# A nanobody against a methyltransferase DNA-binding domain

A phenylalanine projects from a loop of the target, and the nanobody gathers framework and CDR side chains around its ring. The target is a methylated-DNA-[protein]-cysteine S-methyltransferase DNA binding domain-containing protein from the Terrabacteria group. All structures and binding effects described here are computed, and none is an experimental measurement.

Target sequence: MDSFFQRVFALVRQIPEGRVATYGQVARMIGEPRKARYVGFAVHQSPGVAGGVPCHRVVFKDGSLAPGFAFGGPEAQRTLLENEGVTFLPDGRVDMKACCWEA

Starting nanobody: QVQLVESGGGSVQAGGSLRLSCAASGSISSIVIMGWFRQAPGKEREGVAALSTKSGRTYYADSVKGRFTVSLDNAKNTVYLQMNSLKPEDTALYYCAAYGFERDSGGRSTYTLYWGQGTQVTVSA

Computed backbone of the complex, before any changes:
Amino acid sequence: MDSFFQRVFALVRQIPEGRVATYGQVARMIGEPRKARYVGFAVHQSPGVAGGVPCHRVVFKDGSLAPGFAFGGPEAQRTLLENEGVTFLPDGRVDMKACCWEA
Amino acid sequence: QVQLVESGGGSVQAGGSLRLSCAASGSISSIVIMGWFRQAPGKEREGVAALSTKSGRTYYADSVKGRFTVSLDNAKNTVYLQMNSLKPEDTALYYCAAYGFERDSGGRSTYTLYWGQGTQVTVSA
């Protein structure tokens, strides 16, 4: 497994249930602030590759969800987040003020 | 463990309808999303429709929107796919799929994707 992916997965596992982090936030926290796009590549791996990592907790800076999220696209991601207590704005974006992880 | 068993596949002429069923058993309380994928010969597997078991919210691929309806009977733990206005392009092996949500002993959330064996749908011109 790629060591960059391993560092991304290790950080993403720390995101608390009920909270989200942005791709840029994850990239900065693993010491790779210019690699937010590659964080996206890591967290959009098939469920078998990610092995139980809560990749659904990673969202865009504005709280919008991933169009390419695995099974069911952004509605599947929303479902997983709502199951964990994440709240959404009327336009379908995550309420980042309430739910963004402050690590 | 979750087991998924599809039924209702078959052959129909274009413009016809079919209803697929997928019964879930085992650790069914862990299921948070159920839905359908399909795979035509020589093509990649694609998502067709999905439903959140808690909220009832649905998702549809653009190619089936307005023609297919996904629904859930909670009492029977069964998801359905009503397929109307079928086209030859809808011919595929249809798979039921489910996301299971579980907590480990440390309180961490994990997700597992379960698959059925598939049921064939054939739409003739």
């Amino acid at each position: 497994m790629d060591s960059f992916f391993q560092r991304v997965f290790a950080l993403v596992r720390q995101i608390p249930e009920g909270r989200v982090a942005t791709y840029g936030q994850v990239a900065r926290m693993i010491g790779e602030p210019r690699k937010a796009r590659y964080v996206g590549f890591a967290v959009h791996q098939s469920p078998g590759v990610a092995g139980g990592v809560p990749c659904h907790r990673v969202v865009f800076k504005d709280g919008s969800l991933a169009p390419g999220f695995a099974f069911g696209g952004p509605e599947a991601q929303r479902t997983l987040l709502e199951n964990e207590g994440v709240t959404f704005l009327p336009d379908g974006r995550v309420d980042m003020k309430a739910c963004c992880w402050e690590a | 463990q979750v087991q998924l068993v599809e039924s209702g596949g078959g052959s129909v002429q274009a413009g016809g309808s079919l209803r697929l069923s997928c019964a879930a058993s085992g650790s069914i309380s862990s299921i948070v999303i159920m839905g359908w994928f399909r795979q035509a010969p020589g093509k990649e597997r694609e998502g067709v429709a999905a439903l959140s078991t808690k909220s009832g919210r649905t998702y549809y691929a653009d190619s089936v929107k307005g023609r297919f309806t996904v629904s859930l009977d909670n009492a029977k733990n069964t998801v359905y796919l009503q397929m109307n206005s079928l086209k030859p392009e809808d011919t595929a092996l249809y798979y039921c799929a489910a996301y299971g949500f579980e907590r480990d002993s440390g309180g961490r959330s994990t997700y597992t994707l379960y698959w059925g064996q598939g049921t064939q749908v054939t739409v003739s011109a």

Residues are numbered sequentially along each chain, without an antibody numbering scheme. The phenylalanine is target F71, surrounded at the start by binder I33, F37, A50, A97, Y99 and L113. The target helix that follows offers A76, T79 and L80 among the acidic E75, E82 and E84, while target E17, on a separate loop, meets CDR3. Each round modifies the best design so far, called the reference, and is compared with it.

## CDR2 beside the acidic helix

Round 1 makes R57K in CDR2. The binder's arginine forms salt bridges with target E75 and E82 and lies against the similarly charged R78. Predicted binding is about the same, so arginine stays. Lysine keeps only the bridge to E75, while binder Y99 gains contact with target L80. Losing the attraction to E82 may be offset by escaping the repulsion from R78.

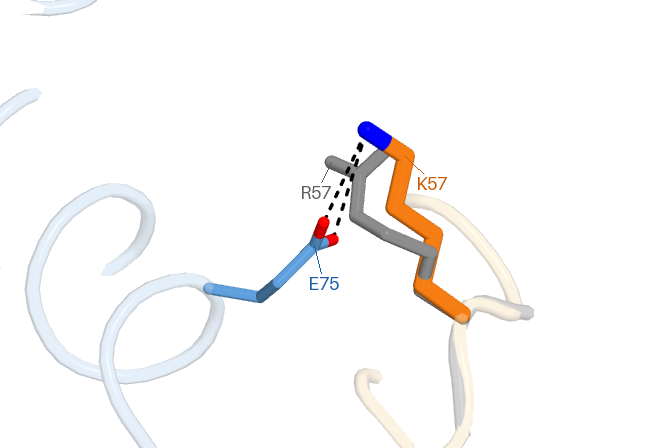
R57K near target E75, with the old binder laid onto the new pose, the old side chain in gray, the new one in orange and the target residue in blue. These views use one predicted model apiece and draw its polar contacts as dashes; the discussion ignores those that don't recur across predictions.

Round 2 tries T58R, replacing a CDR2 threonine that only grazes target E75. The prediction is essentially unchanged, and the reference stands. The arginine finds no lasting partner, though binder Y111 gains packing against target E84. A positive charge near an acidic surface seems to offer little unless it pairs with something.

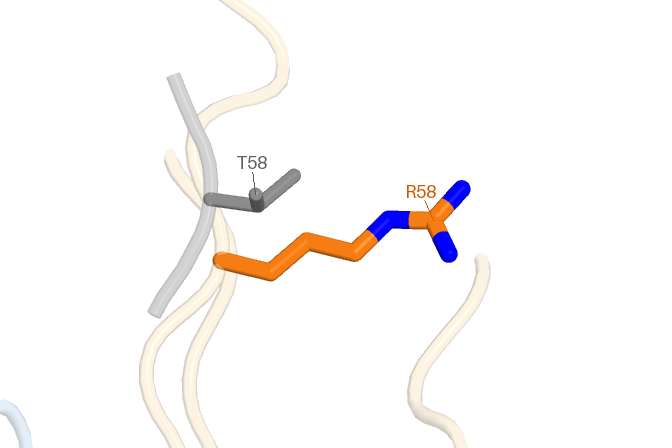
T58R, with no target residue close enough to be drawn.

## CDR1, CDR3 and the surroundings of F71

Round 3 combines V32I in CDR1 with G107Y in CDR3. The valine brushes target T79, L80 and N83, and the glycine scarcely reaches target E17. The pair comes out level in the prediction and is not kept. I32 rests on target L80, while Y107 makes no steady contact. Binder Y59 and Y99 pick up target G73 and L80, respectively, but the added packing brings no evident benefit.

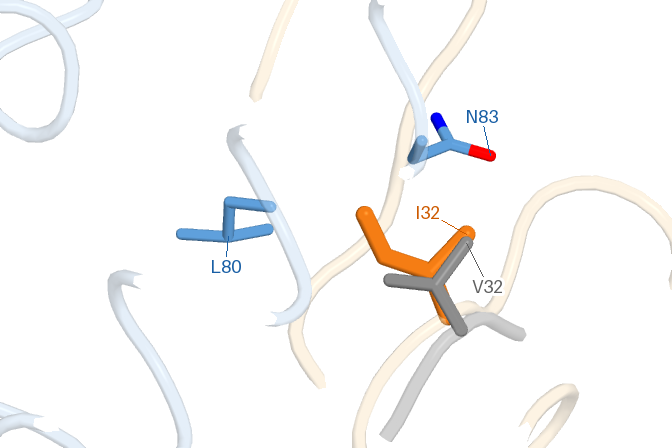
V32I beside target L80 and N83.

Round 4 replaces two binder glycines through G35Y and G107D. The first lightly touches target F71, the second target E17. Predicted binding holds steady, and both glycines stay. Y35 packs against target P47 and F71, and D107 has no stable partner. Binder I33, A97 and Y99 lose F71, although Y99 gains target L80 and Y111 gains packing on target E84. The new ring probably displaces existing contacts as much as it adds its own.

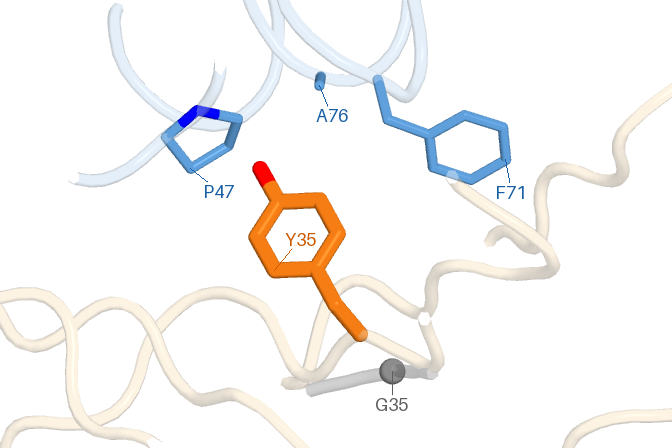
G35Y with target P47, F71 and A76, the old binder laid onto the new pose.

Round 5 makes Y59W in CDR2, where the tyrosine lies against target G72. Predicted binding is stronger, and W59 enters the reference. Tryptophan spreads across target G72, G73 and E75, and binder S52 gains a hydrogen bond to target T79. Glycines leave the backbone accessible, so a broader, flat ring plausibly covers this stretch better.

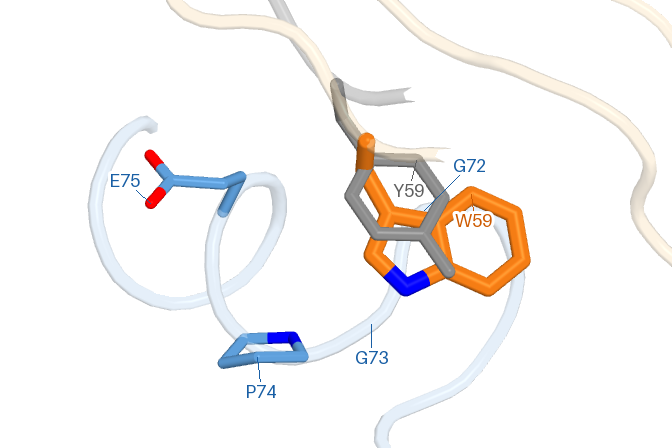
Y59W beside target G72, G73, P74 and E75.

Round 6 tests V32N, at the binder valine that skims target T79, L80 and N83. The variant comes out behind in the prediction and is dropped. Asparagine does form a hydrogen bond to N83. A polar group must give up water to enter an interface, however, and this bond may not repay that cost.

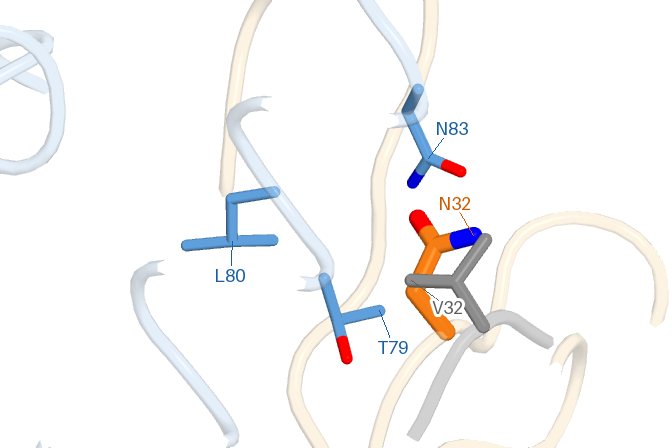
V32N with target T79, L80 and N83.

Round 7 makes Y99M in CDR3. In the current reference, this tyrosine contacts target V49 and F71. The substitution is predicted to stabilize the complex and is carried forward with W59. Methionine keeps those partners and also reaches target A50. Its flexible, nonpolar chain may fit between these hydrophobic residues more easily than a rigid ring.

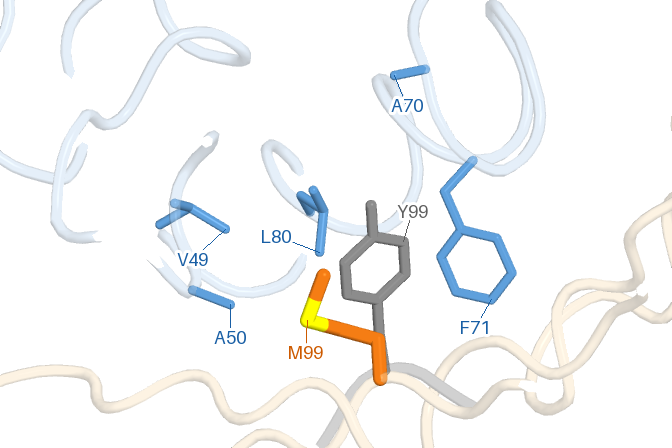
Y99M among target V49, A50, A70, F71 and L80.

## The helix face and the loops that meet CDR3

Round 8 pairs I33M in CDR1 with S109H in CDR3. The isoleucine sits against target F71, A76, T79 and L80, and the serine hydrogen-bonds to target E17 through both backbone and side chain. Predicted binding is much weaker, and neither substitution is kept. M33 loses L80, while H109 retains hydrogen bonding to E17, loses the backbone bond and packs against target E17 and E84. A poorer fit at position 33 is plausible, but the two effects cannot be separated.

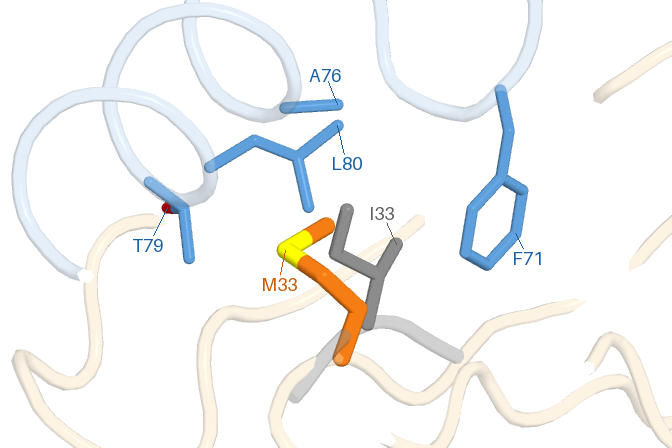
I33M against target F71, A76, T79 and L80.

Round 9 introduces L113N, at a CDR3 leucine touching target F71. The modelled effect is neutral, so leucine remains. Asparagine still meets F71 and adds target A50, and binder M99 gains target L80. This side of the ring apparently tolerates a polar neighbor of similar size.

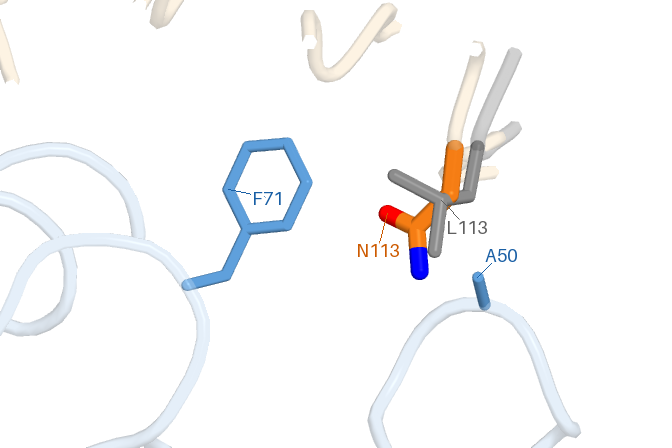
L113N beside target A50 and F71.

Round 10 makes V32E, putting a charge where the binder valine loosely meets target T79, L80 and N83. The substitution is expected to hurt, and the reference is retained. Glutamate hydrogen-bonds to N83, binder M99 gains packing on L80, and binder Y111 bonds to the L80 backbone. As with asparagine, the cost of shedding water may outweigh the new contacts, and the acidic helix could add repulsion.

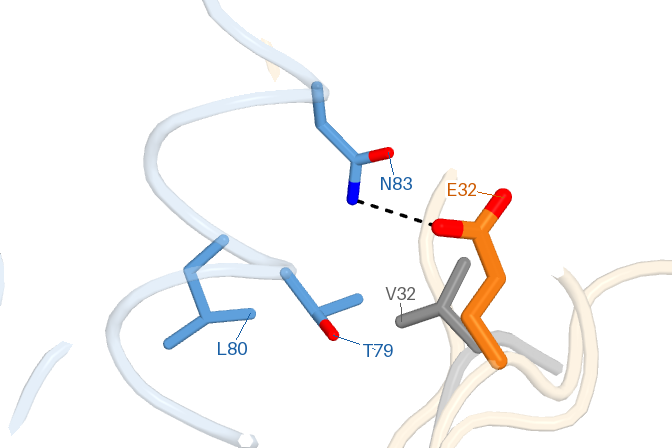
V32E near target T79, L80 and N83.

Round 11 shortens the same valine, with its light contact on target T79, L80 and N83, through V32A. Predicted binding hardly moves, and valine stays. Alanine just brushes T79 and N83. With both alanine and isoleucine tolerated, nonpolar character seems to matter more here than size.

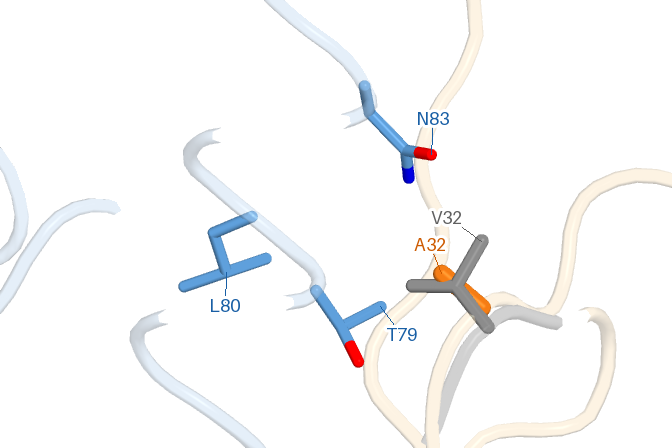
V32A alongside target T79, L80 and N83.

Round 12 tests S109E alone, replacing the binder serine that hydrogen-bonds to target E17. The variant ties with the reference in the prediction and is not adopted. Glutamate loses those bonds and packs against E17, close to the negative charges of target E17 and E84, but it forms a salt bridge with target R57. Gains and losses may roughly cancel.

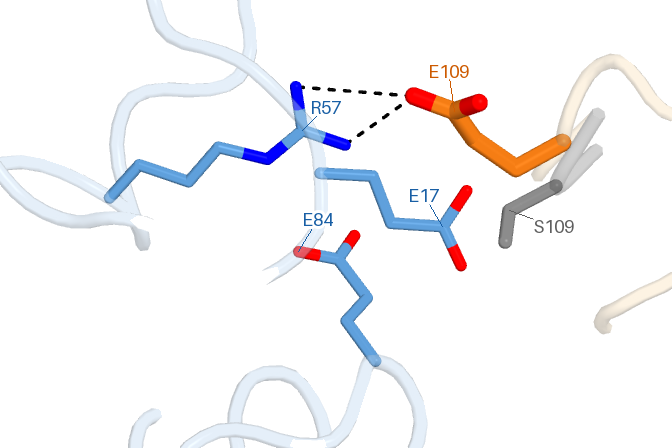
S109E among target E17, R57 and E84.

Round 13 combines I33V and S109D, changing the binder isoleucine that spans target F71, A76, T79 and L80 and the serine bonded to target E17. The pair is predicted to destabilize the complex greatly and is discarded. V33 loses L80. D109 bridges to target R57 while lying near the like charges of E17 and E84. New contacts from binder A50, W59 and Y111 to target G72, P74 and H56, respectively, do not compensate. Because glutamate at 109 is tolerated and both replacements of I33 lose L80, suspicion falls on position 33, though neither I33V nor S109D is tested alone.

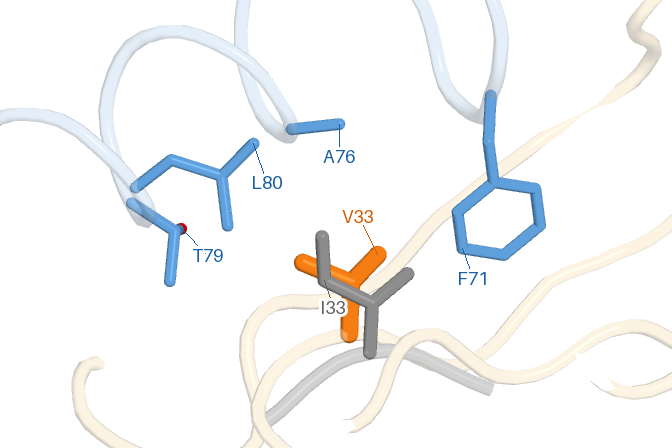
I33V with target F71, A76, T79 and L80.

Round 14 makes G107S, at a CDR3 glycine that now has no persistent target contact. Predicted binding is much the same, and glycine stays. Serine also finds no partner, and binder M99 loses target V49. Like the earlier tyrosine and aspartate, it probably sits too far outside the interface to matter.

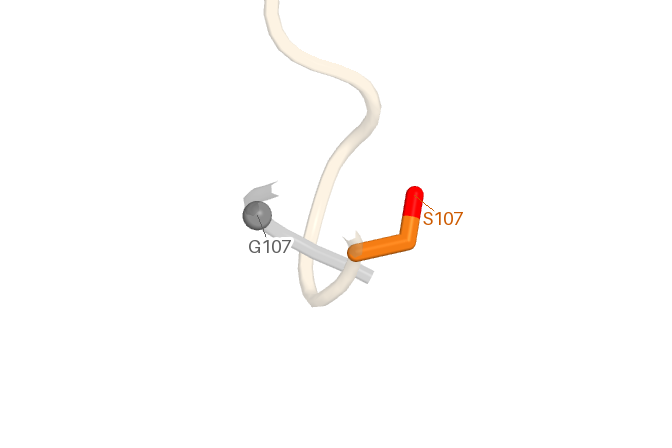
G107S, with no target residue near enough to be shown.

## CDR2 at T79 and CDR3 at E17

Round 15 tries S52H in CDR2, where the serine hydrogen-bonds to target T79. The variant comes out far behind in the prediction, so serine is retained. Histidine also bonds to T79 and packs against target A76 and T79. Elsewhere, binder R57 loses its packing on target E75, and binder M99 and Y111 leave target V49 while gaining target L80 and H56, respectively. The ring may be too bulky for this spot, shifting the surrounding interface.

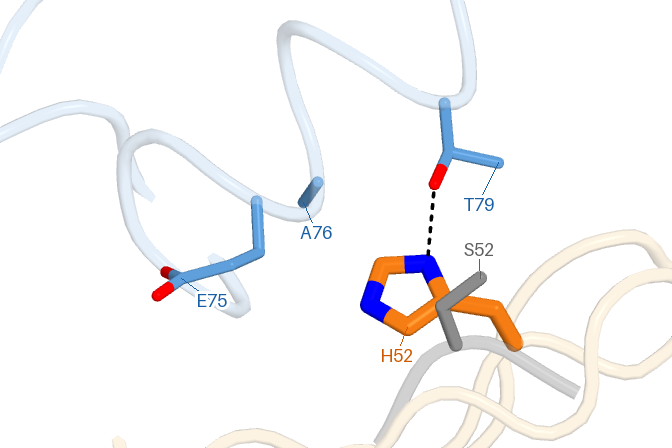
S52H beside target E75, A76 and T79.

Round 16 places two leucines in CDR3 through G106L and S109L. The glycine has no regular target contact, and the serine hydrogen-bonds to target E17. Predicted binding is much stronger, and both substitutions join the reference. L109 packs against E17 in place of the hydrogen bonds, while L106 has no steady partner. Binder Y111 gains hydrogen bonds to target N83 and the backbone of L80, and binder M99 loses target V49. The leucines may reshape CDR3 so that Y111 sits better on the helix, but neither can be credited separately.

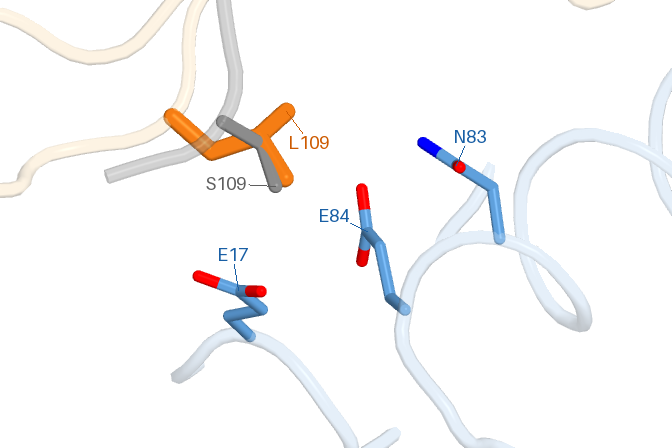
S109L with target E17, N83 and E84.

## The whole interface

The best design carries Y59W, Y99M, G106L and S109L. It comes out far ahead of the starting nanobody in the prediction, and its interface is modelled with confidence.

Final nanobody: QVQLVESGGGSVQAGGSLRLSCAASGSISSIVIMGWFRQAPGKEREGVAALSTKSGRTWYADSVKGRFTVSLDNAKNTVYLQMNSLKPEDTALYYCAAMGFERDSLGRLTYTLYWGQGTQVTVSA

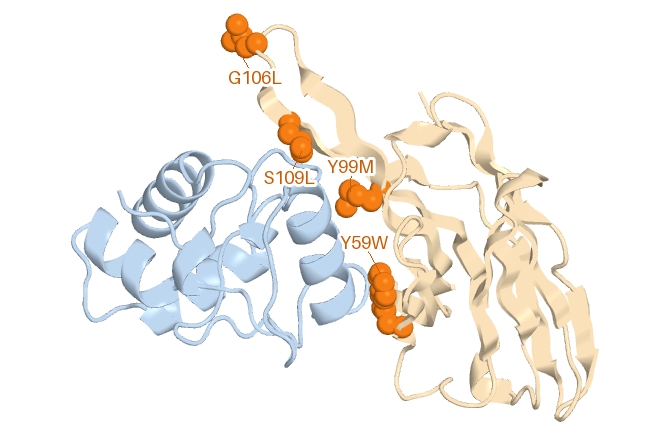
The whole final complex, with the target in pale blue, the binder in pale orange and the side chains that differ from the start as orange spheres.

The predictions favor a largely nonpolar pocket around target F71, built from binder I33, F37, A50, A97, M99 and L113, with flexible methionine preferred to tyrosine at 99. Isoleucine is the safest choice at 33, where it reaches from F71 to target L80. In CDR2, they favor a broad aromatic ring at 59 over target G72 and a small side chain at 52 against target T79. Either arginine or lysine at binder position 57 can pair with target E75.

In CDR3, the favored arrangement has leucines at 106 and 109 together, R103 in a salt bridge with target E17, F101 against target N83, and Y111 hydrogen-bonded to target N83, E84 and the L80 backbone.

The predictions argue against asparagine or glutamate at binder position 32, histidine at 52, and the combinations I33M with S109H and I33V with S109D. The substitutions tried at 58 and 107 offer no expected gain. An added hydrogen bond or salt bridge is not enough by itself: on this target, the predicted gains come from hydrophobic side chains that leave the pocket around F71 intact.